Client: My target is an HTH luxR-type domain-containing protein from Actinomycetes: MPAPDGTITPSLSPQEREALLGIARGKTTAETAADMGVSERTVNTHILRIGGKLGTLECAAMVELAYQQHHLDVPDPVDHVVSLPAEQRSILNGLAGGKTIEQIAADEQRPLSDVRRDARRMLRTLGASSAPYAVTRGWQFGLLGPTANPERSRDVAAVAGSA

The starting nanobody is: EVQLLESGGGEVQPGGSLRLSCAASGFTSPPLIMSWYRQAPGKQREWVSVILLEGDTAYAESVKGRFTISRDNAKNTLYLQMSSLRAEDTAVYYCTSSLEGFSANLGNSYYWGQGTLVTVKP

Folding the sequences together gives this model.
Amino acid sequence: MPAPDGTITPSLSPQEREALLGIARGKTTAETAADMGVSERTVNTHILRIGGKLGTLECAAMVELAYQQHHLDVPDPVDHVVSLPAEQRSILNGLAGGKTIEQIAADEQRPLSDVRRDARRMLRTLGASSAPYAVTRGWQFGLLGPTANPERSRDVAAVAGSA
Amino acid sequence: EVQLLESGGGEVQPGGSLRLSCAASGFTSPPLIMSWYRQAPGKQREWVSVILLEGDTAYAESVKGRFTISRDNAKNTLYLQMSSLRAEDTAVYYCTSSLEGFSANLGNSYYWGQGTLVTVKP
């Protein structure tokens, strides 16, 4: 078993990890609170503490960092390949990096309405209900994570096709 | 109508201090989350600090130990006490608030103020 990557962030508490997992799997804070048997205010406190530890209040970036730093286990990879058009791929990477849709539009010099439309299309392509869940789906599809050397998603002999 | 109005920006020497205020009005109940963000010229808007209704706080690493966020629920006002200011703190500072918990989607539930400029001059 490899050691934790030993990076710069302190560990998440079990309750913080549980709250973030709900968000990472597409649940709202209310749904996450119900699953944990706590108030939504308690979930918000956990997310605030995660934000302080990870340096962001953007939930998509929290999820990305949590996978990179091994605070959460990535769900099993999916057994089929999805292809994101370049504009949708750029949006996924920007959200995972902590950019807002507005910042992505500004950085790419694109109309905000076009970027919003492409973001909704990205969510549909990934089967995600939210930006944080899109990050999880990105890891499952090999679009994010250590497969930044991207030919090396899990053994692709079992995976074929495109979206 | 919800309004957030920042004040207290200005010019200050390195090492100096400023106190930002944000008057919130038009809310039917106290906001659950209030935050400060900042945007330097040519840079992305970045989170600075957050305070929850119950008083829990968090800070970006770049400002820890130098900035203190607080809120006065009776006056519905958010504050940011800034000390040991540096050139890289030069930015427009924005007050934000939300009645809801942290958004799982891109945050259209957040209200934003117009911003107040802080300039740290050599």
């Amino acid at each position: 078993m490899p050691a934790p990557d030993g990076t710069i962030t302190p560990s998440l508490s079990p309750q913080e990890r549980e709250a973030l997992l709900g968000i990472a799997r597409g649940k709202t804070t209310a749904e996450t609170a119900a699953d944990m048997g706590v108030s939504e205010r308690t979930v918000n406190t956990h997310i605030l503490r995660i934000g302080g530890k990870l340096g962001t209040l953007e939930c998509a970036a929290m999820v990305e960092l949590a996978y990179q730093q091994h605070h959460l286990d990535v769900p099993d990879p999916v057994d089929h390949v999805v292809s994101l058009p370049a504009e949708q791929r750029s949006i996924l990477n920007g959200l995972a990096g902590g950019k807002t849709i507005e910042q992505i539009a500004a950085d790419e010099q694109r109309p905000l309405s076009d970027v919003r439309r492409d973001a909704r299309r990205m969510l549909r392509t990934l089967g995600a209900s939210s930006a944080p869940y899109a990050v999880t789906r990105g890891w499952q599809f090999g679009l994010l994570g250590p497969t930044a050397n991207p030919e090396r998603s899990r053994d692709v002999a079992a995976v074929a096709g495109s979206a | 109508e919800v309004q957030l109005l920042e004040s207290g920006g200005g010019e200050v020497q390195p090492g100096g201090s400023l106190r930002l205020s944000c008057a919130a009005s038009g809310f039917t109940s106290p906001p659950l989350i209030m935050s400060w963000y900042r945007q330097a010229p040519g840079k992305q808007r970045e989170w600075v600090s957050v305070i929850l209704l119950e008083g829990d706080t968090a800070y970006a690493e770049s400002v820890k130990g130098r900035f203190t966020i607080s809120r006065d629920n009776a006056k519905n006002t958010l504050y940011l006490q800034m000390s040991s200011l540096r050139a890289e703190d030069t930015a427009v500072y924005y007050c934000t608030s939300s009645l809801e918990g942290f958004s799982a989607n891109l945050g259209n539930s957040y209200y934003w103020g117009q911003g107040t400029l802080v300039t740290v001059k050599p």

How does it sit?

Consultant: All structures and binding effects here are computed, not measured. Numbering runs sequentially along each chain. The nanobody's framework W47 lies against target G51, G55 and L57. In CDR2, V50, L52 and A58 surround target L48, and D56 hydrogen-bonds to target T45. F102 in CDR3 joins the same largely hydrophobic patch.

Client: What does the replacement V50L do?

Consultant: V50 rests against target L48 and L57. With leucine, predicted binding is weaker than at the start. It meets the same partners, so its longer side chain may fit less comfortably.

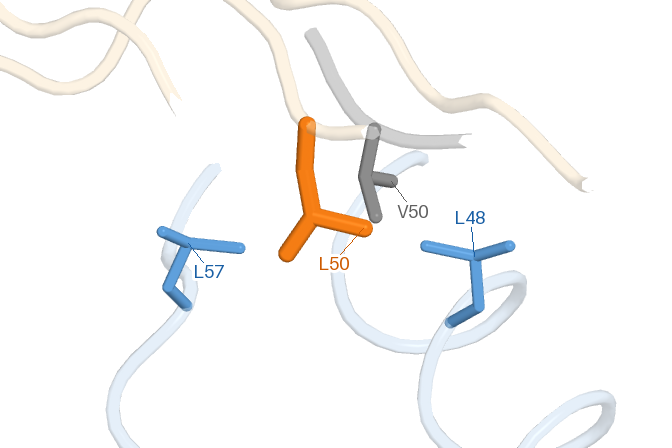
V50L beside target L48 and L57, with the old side chain gray, the new one orange and target residues blue. Each close-up shows one of several predicted models, with close polar atoms joined by dashes; the text goes by what most predictions agree on, which may be fewer bonds.

Client: And V50I with G101H?

Consultant: V50 has those two leucine partners, while G101 in CDR3 has no lasting contact. The pair is predicted to be tolerated, without displacing the start. I50 keeps both partners, H101 hydrogen-bonds to target N44, and binder E54 reaches target R41. Isoleucine branches near the backbone like valine, which may suit this position.

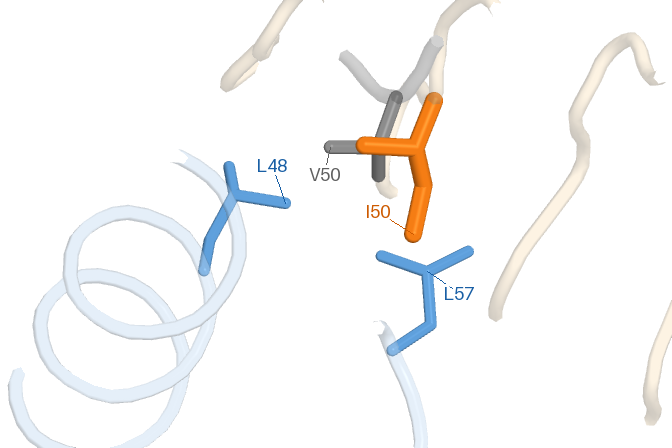
V50I beside target L48 and L57.

Client: What about V50L with A58V?

Consultant: Both original residues touch target L48, and V50 also meets L57. The modelled interaction gets weaker. The partners are unchanged, and V50L, unfavorable alone, could account for the loss.

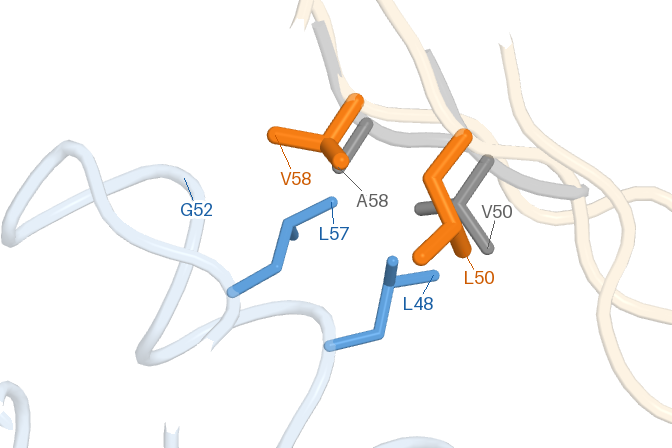
V50L and A58V with target L48, G52 and L57.

Client: How does F102V fare?

Consultant: F102 spans target N44, I47, L48 and C59. This replacement is predicted to impair binding. Valine no longer reaches target L48, and binder A58 loses it too, suggesting that the ring's reach holds this patch together.

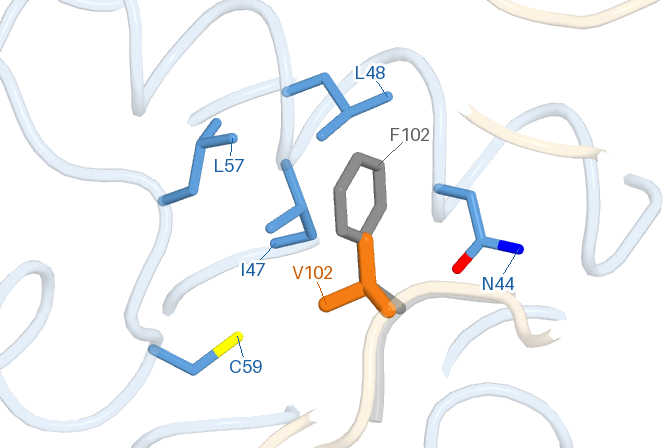
F102V among target N44, I47, L48, L57 and C59.

Client: And L52I?

Consultant: L52 leans on target N44 and L48. Predicted binding is about the same, so the start remains the running best. Isoleucine keeps only L48, while binder E54 gains target R41, perhaps compensating.

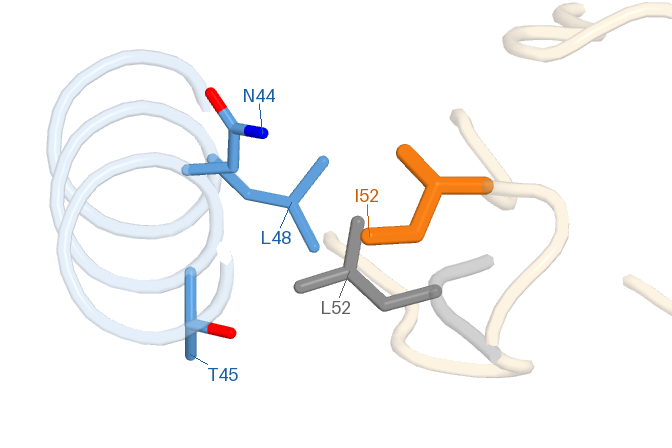
L52I near target N44, T45 and L48.

Client: What of L52T with A104V?

Consultant: L52 has the contacts just described, and A104 in CDR3 grazes target S130, A131 and P132. The modelled interaction is essentially unchanged, and neither replacement is kept. T52 only brushes target L48, but V104 meets target I23 and binder E54 meets R41, so gains may offset losses.

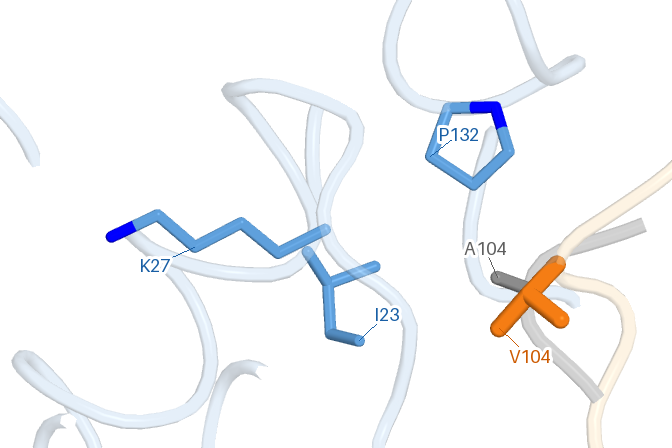
A104V near target I23, K27 and P132.

Client: And F102T with L106W?

Consultant: F102 covers the patch around target L48, while L106 in CDR3 skims target L95 and I101. The combination is predicted to destabilize the complex. W106 settles against target I101, A119, R120, L123 and A131, but T102 makes only faint contacts. Losing the phenyl ring may matter, as with F102V, though either replacement could contribute.

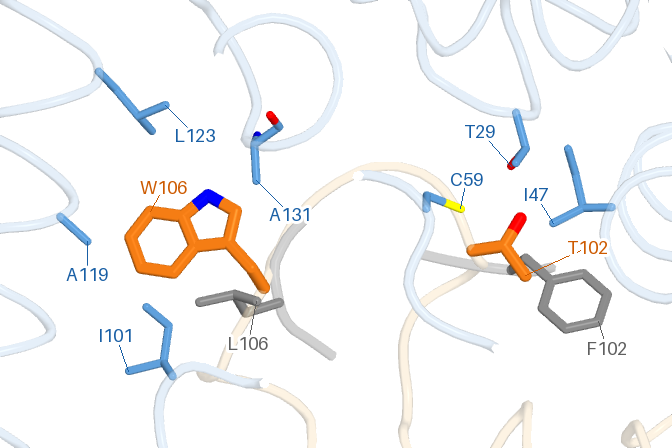
L106W and F102T with target T29, I47, C59, I101, A119, L123 and A131.

Client: What happens with S103L and N105P?

Consultant: In CDR3, S103 has no stable partner, and N105 lightly touches target S129, S130 and A131. Predicted binding is stronger, making this design the running best. L103 nestles among target I23, T28, T29 and C59, and the backbone of P105 hydrogen-bonds to that of target A131. Leucine probably buries hydrophobic surface while proline stiffens the loop, but their shares cannot be separated.

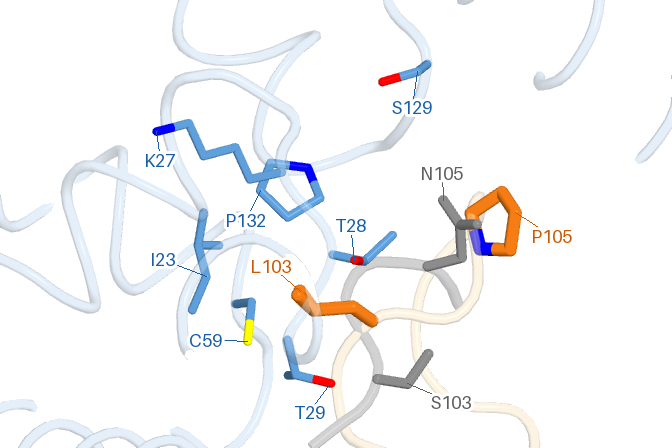
S103L and N105P with target I23, K27, T28, T29, C59, S129 and P132.

Client: On that background, what does L52Y do?

Consultant: Here L52 touches just target L48. Tyrosine is predicted to be damaging. It trades that contact for packing and a hydrogen bond with target N44, apparently a poor exchange.

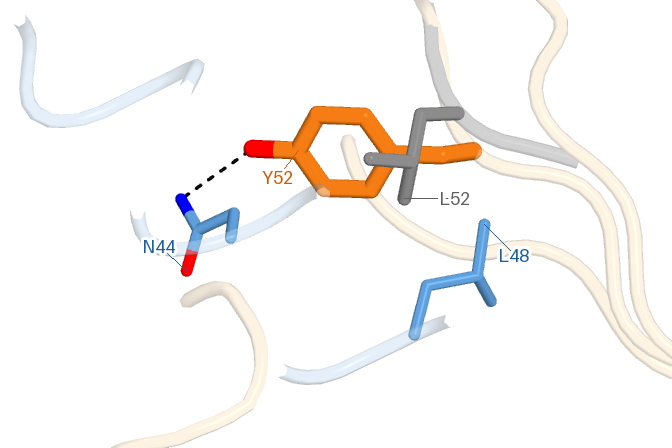
L52Y beside target N44 and L48.

Client: And L52F with L106F?

Consultant: L52 sits on target L48, and L106 now lies against target A119, R120 and L123. The modelled interaction gets weaker. F106 keeps those partners, F52 shifts to target N44, and binder Y110 loses a hydrogen bond to target E58. The shift echoes L52Y, hinting that rings fit position 52 poorly, although F106 may share the blame.

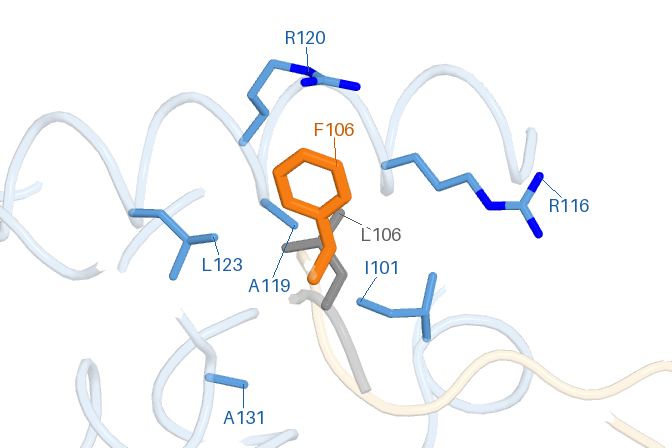
L106F among target I101, R116, A119, R120, L123 and A131.

Client: How about N108P?

Consultant: N108 in CDR3 only brushes target L57, E58 and E102. Proline is predicted to improve binding and joins the running best. The contacts don't explain why: P108 has no steady partner, binder L106 loses target R120, and Y110 loses its hydrogen bond to target E58. Proline may favor the loop's bound shape.

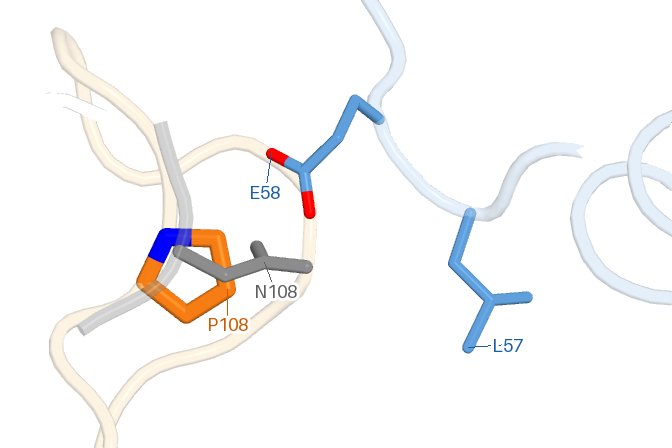
N108P near target L57 and E58.

Client: What does L106W do alone?

Consultant: In the running best, L106 contacts target A119 and L123. Predicted binding is much weaker. Tryptophan adds target L95, I101 and A131, but binder L103 loses target C59. The bulky ring may distort the loop, so touching more residues need not help.

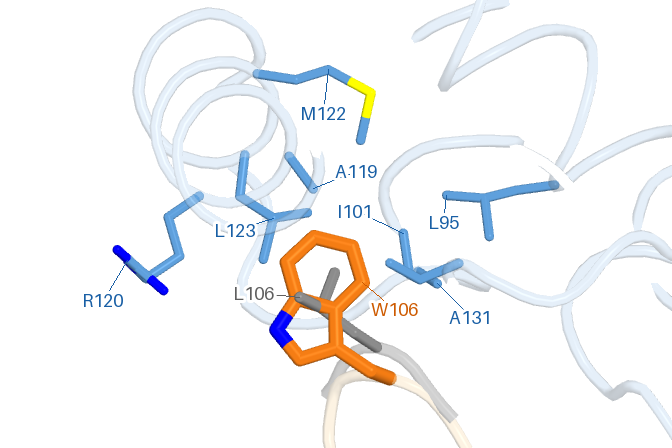
L106W among target L95, I101, A119, R120, M122, L123 and A131.

Client: And S35L with A58G?

Consultant: S35 in CDR1 grazes target L57, and A58 rests on target L48. Together they are predicted to stabilize the complex, and both replacements are carried forward. L35 and G58 touch those respective partners only lightly, while binder V50 regains target L48. Removing a methyl group may let CDR2 settle, but neither replacement is isolated.

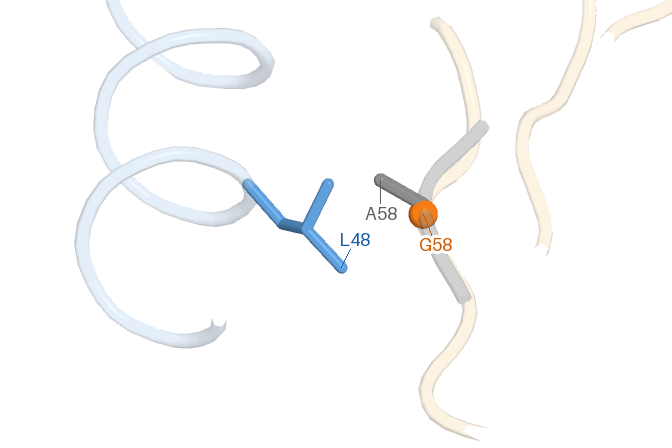
A58G beside target L48.

Client: What about Y110A?

Consultant: Y110 in CDR3 makes only glancing contact with target E58. Alanine is predicted to impair binding severely. It has no lasting contact, binder V50 loses target L48, and binder S109 loses its hydrogen bond to target E102. The tyrosine probably supports the loop's shape.

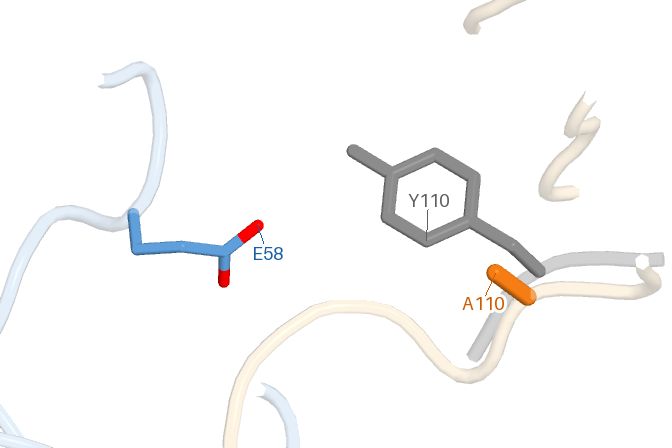
Y110A near target E58.

Client: And V50Y with F102L?

Consultant: V50 meets target L48 and L57, and F102 meets target I47 and L48. The modelled interaction gets far weaker. Both new residues retain only L48. Binder L103 picks up target I47, but L52 loses target N44 and E54 loses target R41. Crowding at 50 and shorter reach at 102 could both contribute.

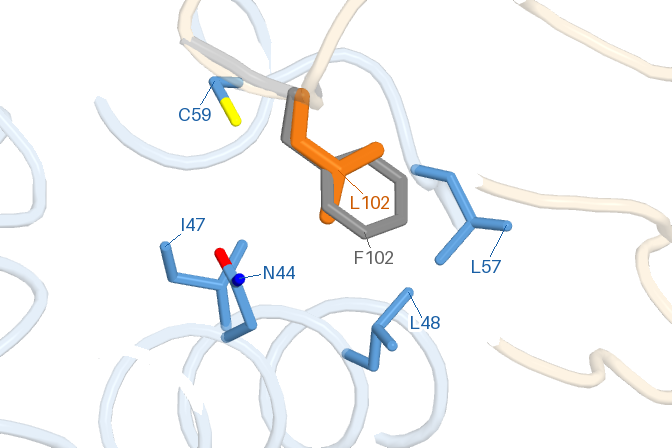
F102L among target N44, I47, L48, L57 and C59.

Client: Which design is best overall?

Consultant: The one carrying S35L, A58G, S103L, N105P and N108P, with far stronger predicted binding than the start and a confidently modelled interface: EVQLLESGGGEVQPGGSLRLSCAASGFTSPPLIMLWYRQAPGKQREWVSVILLEGDTGYAESVKGRFTISRDNAKNTLYLQMSSLRAEDTAVYYCTSSLEGFLAPLGPSYYWGQGTLVTVKP

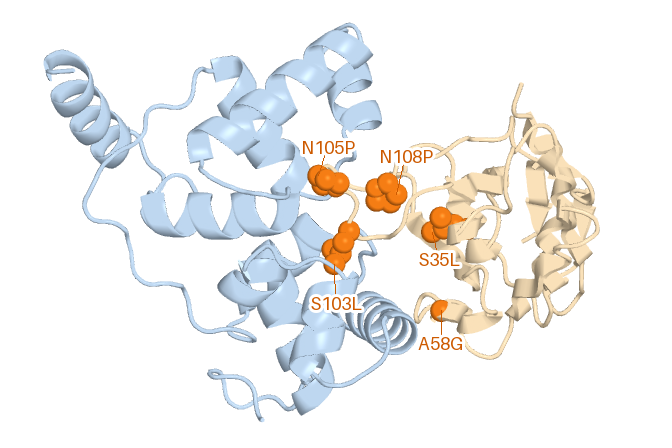
The whole final complex, with the target pale blue, the binder pale orange and side chains that differ from the start as orange spheres.

Client: So what does this target want from a binder?

Consultant: The predictions favor closely fitted hydrophobic side chains around target I47, L48 and L57: binder W47, valine or perhaps isoleucine at 50, leucine or isoleucine at 52, and phenylalanine at 102. Nearby, they favor L35 paired with G58.

Along CDR3, they favor L103 against target I23 and C59, L106 against target A119 and L123, prolines at 105 and 108, and tyrosine at 110. Polar contacts complete the modelled interface: binder E54 and D56 form salt bridges with target R41, and binder S109 hydrogen-bonds to target E102 and R116.

They disfavor designs with leucine or tyrosine at 50, aromatic rings at 52 or 106, smaller side chains at 102, or alanine at 110.